Interviewer: How does a small protein cover an exposed hydrophobic patch while accommodating the charged and polar groups around it?

Designer: That is the problem posed by the phytocyanin domain of Arabidopsis thaliana early nodulin-like protein 14. All structures and binding effects discussed here are computed predictions, not measurements.

Interviewer: The target sequence is: NEVTVGGKSGDWKIPPSSSYSFTEWAQKARFKVGDFIVFRYESGKDSVLEVTKEAYNSCNTTNPLANYTDGETKVKLDRSGPFYFISGANGHCEKGQKLSLVVIS

The starting minibinder, 72 residues long, is: STYYKPSKYKVSGKTYKLRALIVEDDDGEKEYYFYFDEEDEEADNITDEDFKELKKILKEKYNGNARILGIR

Predicted starting complex, target first:
Amino acid sequence: NEVTVGGKSGDWKIPPSSSYSFTEWAQKARFKVGDFIVFRYESGKDSVLEVTKEAYNSCNTTNPLANYTDGETKVKLDRSGPFYFISGANGHCEKGQKLSLVVIS
Amino acid sequence: STYYKPSKYKVSGKTYKLRALIVEDDDGEKEYYFYFDEEDEEADNITDEDFKELKKILKEKYNGNARILGIR
């Protein structure tokens, strides 16, 4: 299955208000190994970084596990456990453009 | 490291079968991600009230380090 971040017409961007959270959105779904998570954004203006839990918590963009800039990023969830994603655009993660999700088998 | 543990919880006279995915970091801190076992027959009929109570039970038992993943 493919799940688009932010729902049906969602975009990967700084959330519209402090009450919105991609992580809370993700907790309403169940992710299984083999699923894809899809991020949509403007190439050249934003990016998707897969990071460690520690980098997620600190919004540290310097040594990501993966760096995607293609504008429609599809990441295969190929193991169980938590995955952590942040925006690589300057200041975006700190303003809430980050996502944690948990994959079960 | 990650591993799974089965568990059961009774709410309003019904017993729900859950599994926990347990994620332990290098410091020994654990996060618990609960979901309904595929074999559980009651989960599709859980009321919002009972689901809230189940979340409360798990959060209290694990000092807030527990989350319930989506219903099926």

Where do they meet?

Designer: Binder V23 rests on target P82, binder Y33 and L69 on target V102, and binder Y35 on target R30 and I104. Binder E31 forms a salt bridge with target K53. Hydrogen bonds join binder Y4 to the target's S105 backbone, and the binder's G70 backbone to target R30.

Interviewer: The first step edits the binder with Y4T and Y33S. What happens?

Designer: Computed binding goes down, so the start remains the reference. No reliable pose emerges. The shorter side chains probably cannot reach target S105 and V102 as the tyrosines do.

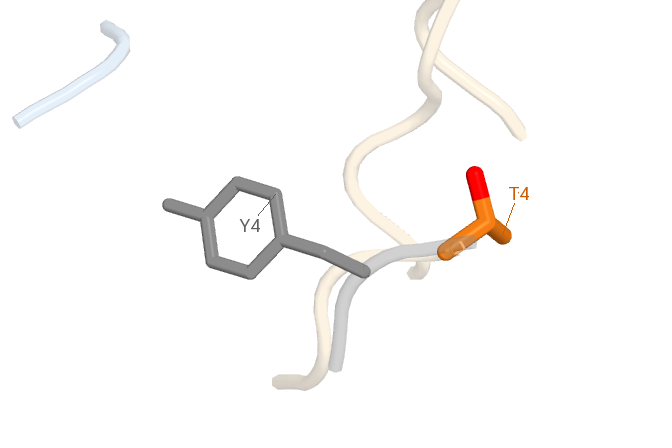
Y4T, with the old side chain gray and the new one orange; target residues, otherwise blue, are too distant to appear. Throughout, dashed lines are the polar contacts of just the one model drawn; the text follows the consensus of the predictions, so the two can differ.

Interviewer: What about Y33F, G70Y and I71P?

Designer: The modelled interface improves, and this becomes the reference. Y70 keeps glycine's backbone hydrogen bond to target R30, lies against target E24, Q27 and K28, and adds hydrogen bonds to E24 and the Q27 backbone. F33 covers target P82 as well as V102, while position 71 still only grazes target R30. Elsewhere, binder L69 gains target Q27 and R30, and binder R67 bonds to target S100. The new ring plausibly covers surface that glycine leaves bare, but the edits share the credit.

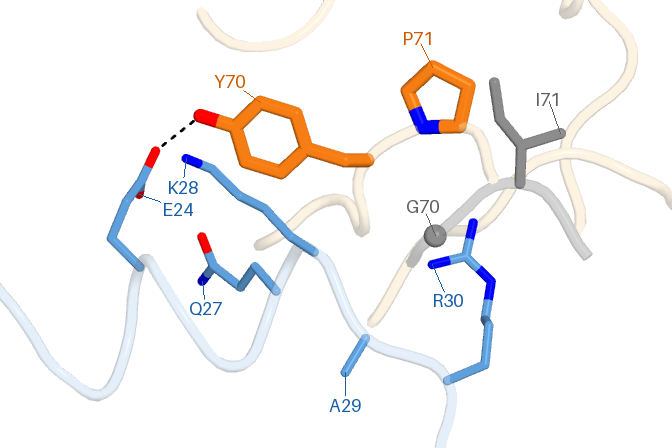
G70Y and I71P beside target E24, Q27, K28 and R30.

Interviewer: And I68N with Y70E?

Designer: The predicted effect is strongly negative, with no dependable pose. I68 only brushes target Q27, whereas Y70 lies along that helix. Glutamate removes the ring and may repel target E24, though asparagine could also unsettle the binder's strand.

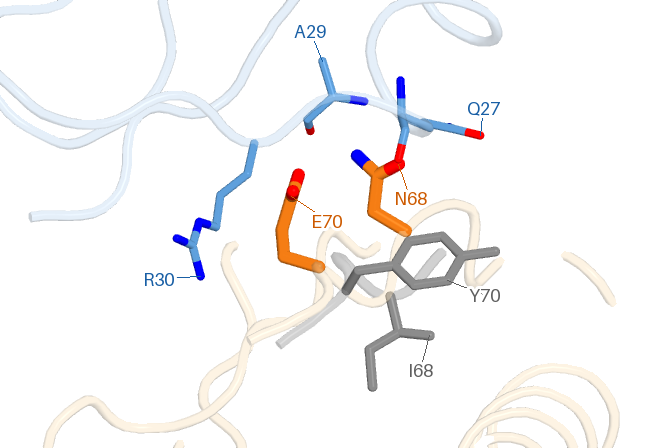
Y70E and I68N with target Q27, A29 and R30.

Interviewer: How do I68L and P71Q fare?

Designer: They score below the reference, and the binder's placement becomes uncertain. The old residues hardly meet target Q27 and R30, so contacts explain little. Proline may help by stiffening the loop next to binder Y70.

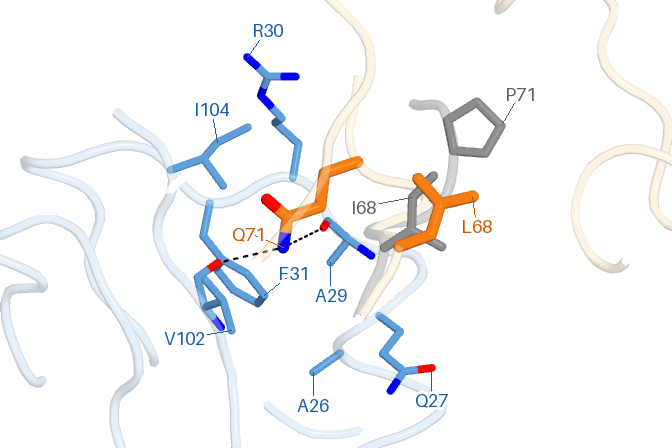
P71Q and I68L near target Q27, R30, V102 and I104.

Interviewer: What do Y4K, F33T and Y35T do?

Designer: The modelled interaction gets weaker. K4 loses the hydrogen bonds to target S105, and the threonines merely skim a patch where the rings cover target P82, V102 and I104. Binder V23 shifts from target P82 to G81, and binder L69 leaves target V102. New salt bridges from binder D25 and D26 to target K53 and R79 apparently cannot compensate.

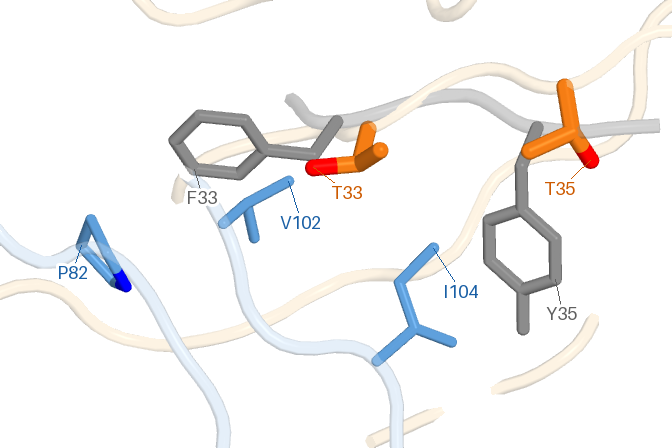
F33T and Y35T opposite target P82, V102 and I104.

Interviewer: Suppose the edits are Y4V and E31Y?

Designer: The modelled interface deteriorates. Y31 leans on target K53, but gives up glutamate's salt bridge to it and hydrogen bond to target Y84. V4 loses target S105. Binder R67 leaves target S100 and nears the like-charged K53, although binder Y3 gains target I104. Lost polar pairing is a likely cause.

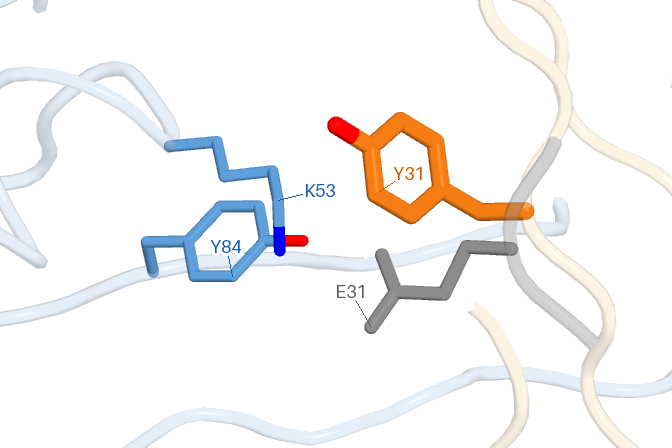
E31Y with target K53 and Y84.

Interviewer: What comes of T2I, R67Q and I68L?

Designer: Computed binding goes up, and all three carry into the new reference. Position 67 switches its hydrogen bond from target S100 to Q27, and a neutral amide may suit this lysine- and arginine-bearing site. Binder I2 only brushes target S80 and G81, and position 68 still grazes target Q27. Since L68 is tolerated here, P71Q looks the likelier cause of that pair's earlier decline.

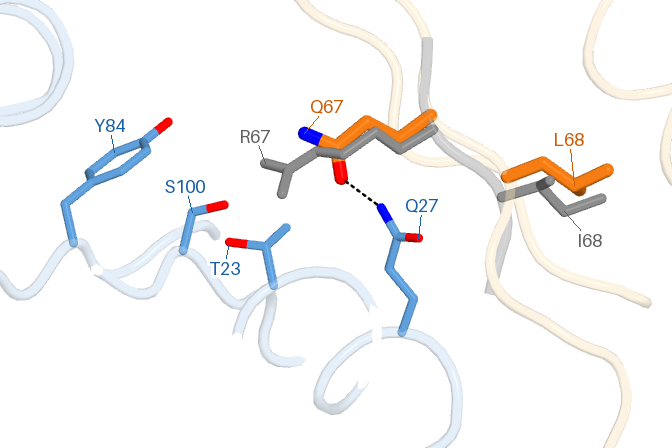
R67Q and I68L among target T23, Q27, Y84 and S100.

Interviewer: And a step with S7A, F33Y and Q67R?

Designer: The predicted effect is negative. Y33 keeps target V102 but loses P82, suggesting that its hydroxyl suits this nonpolar spot poorly. R67 returns from target Q27 to S100, and binder Y70 no longer rests against target E24. Position 7 has no lasting contact either way. Neither reversal is isolated.

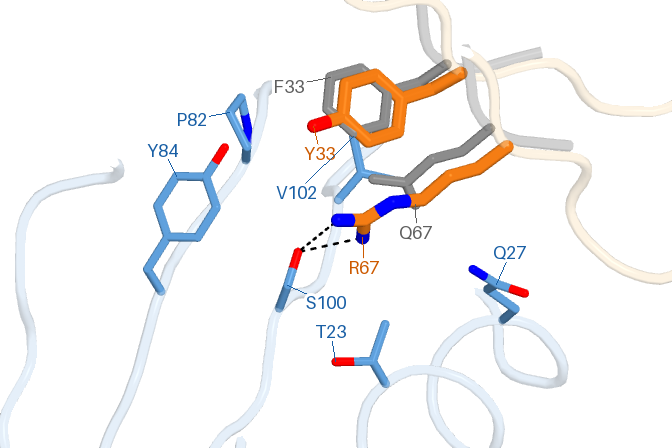
F33Y and Q67R with target Q27, P82, S100 and V102.

Interviewer: What about the binder's D27N and T47S?

Designer: Computed binding is essentially unchanged, and the reference stays. Both are loop positions without stable target contacts before or after.

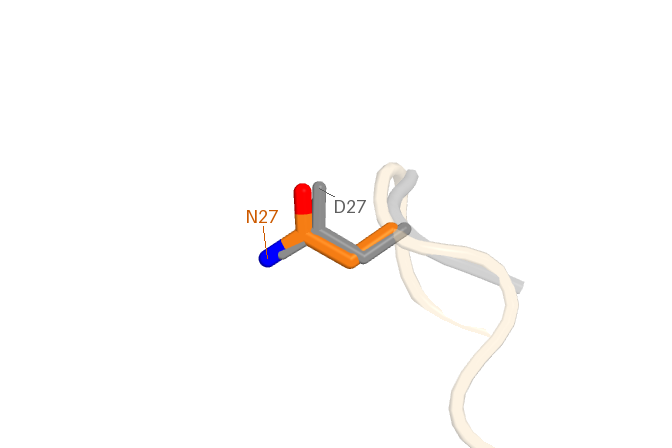
D27N, with no target residue near enough to show.

Interviewer: How about L21I, E39D and Y70R?

Designer: That scores far below the reference, with no trustworthy pose. L21 sits against target G81, V102 and I104, where isoleucine's different branching may fit poorly. R70 replaces the ring with a positive charge near target K28 and R30. Either could matter, while binder E39 has no steady contact to lose.

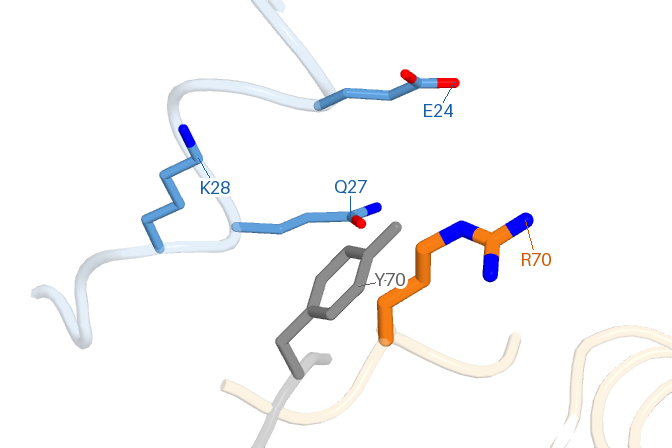
Y70R beside target E24, Q27 and K28.

Interviewer: What follows from K5E, P6K and Y70H?

Designer: The modelled interaction holds about level, so the reference is kept. H70 retains both backbone hydrogen bonds and lies against target Q27 and K28, but loses target E24. Binder positions 5 and 6 remain unengaged. A largely neutral ring may therefore matter more than tyrosine's hydroxyl.

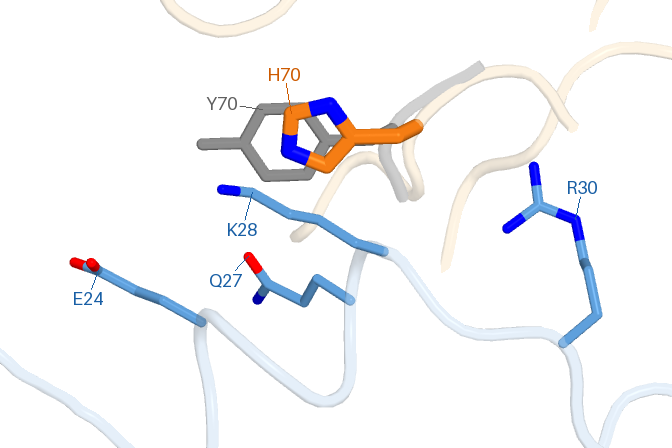
Y70H with target E24, Q27, K28 and R30.

Interviewer: And V23W, Y35M and Y70D?

Designer: Computed binding goes down sharply, leaving no convincing pose. Tryptophan may crowd target P82 where valine fits, methionine removes a flat ring from target I104, and aspartate trades another ring for negative charge near target E24. Their effects cannot be separated.

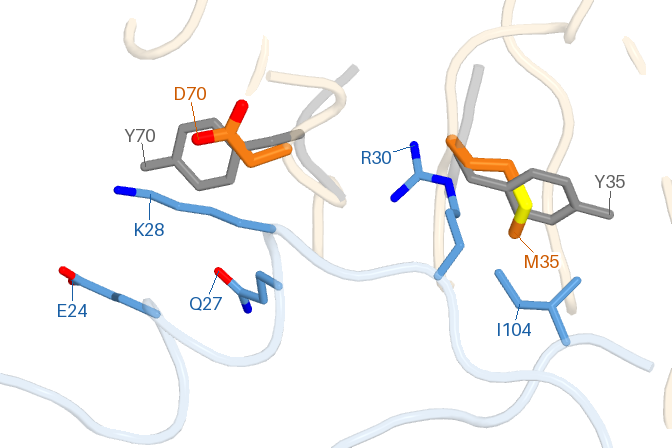
Y70D and Y35M near target E24, Q27, K28, R30 and I104.

Interviewer: What happens with I2G, Y35M and L69N?

Designer: The modelled interface deteriorates severely, and the binder has no clear placement. L69 spans target Q27, R30 and V102, so polar asparagine may break up the hydrophobic contact. Losing Y35's ring on target I104 could contribute, as could glycine loosening the binder's first strand.

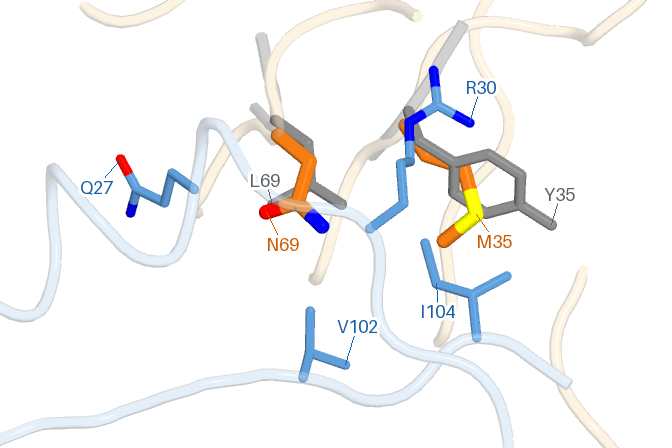
L69N and Y35M with target Q27, R30, V102 and I104.

Interviewer: How do S1M and P6K fare?

Designer: They score slightly above the reference and are kept. Neither position engages the target steadily before or after, so contacts do not explain the small gain.

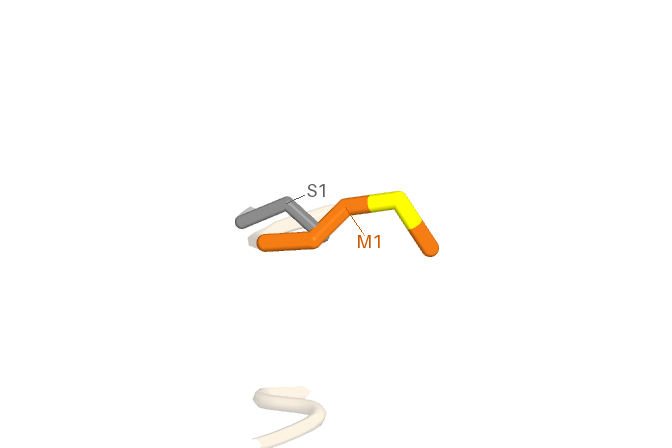
S1M, with no target residue close enough to draw.

Interviewer: Which design is best overall?

Designer: This one, carrying S1M, T2I, P6K, Y33F, R67Q, I68L, G70Y and I71P. It scores far above the start, with moderate confidence in its predicted interface. Its sequence is: MIYYKKSKYKVSGKTYKLRALIVEDDDGEKEYFFYFDEEDEEADNITDEDFKELKKILKEKYNGNAQLLYPR

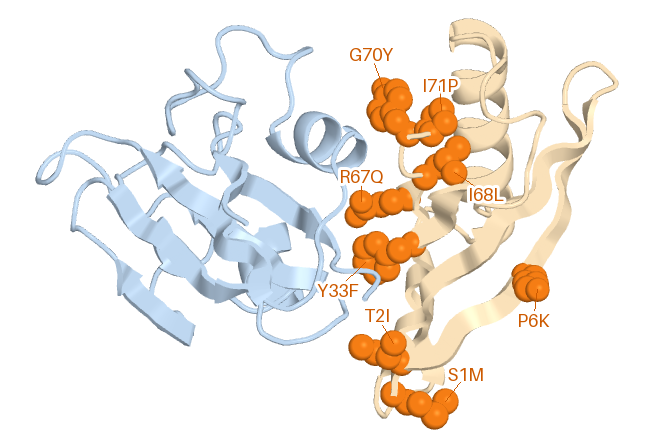
The final complex, target pale blue and binder pale orange, with side chains changed from the start as orange spheres.

Interviewer: What does this target want from a binder?

Designer: The predictions favor hydrophobic cover over target P82, V102 and I104, supplied by binder L21, V23, F33, Y35 and L69. They favor a ring at binder position 70, tyrosine or apparently histidine, against target Q27 and K28, perhaps steadied by binder P71. Around the edge, they favor binder E31 pairing with target K53 and Y84, and neutral binder Q67 bonding to target Q27.

They disfavor charge of either sign at binder position 70, small polar residues at 33, 35 or 69, and losing the acid at 31 or the tyrosine at 4. Because the edits come in groups, each single-position preference remains an inference.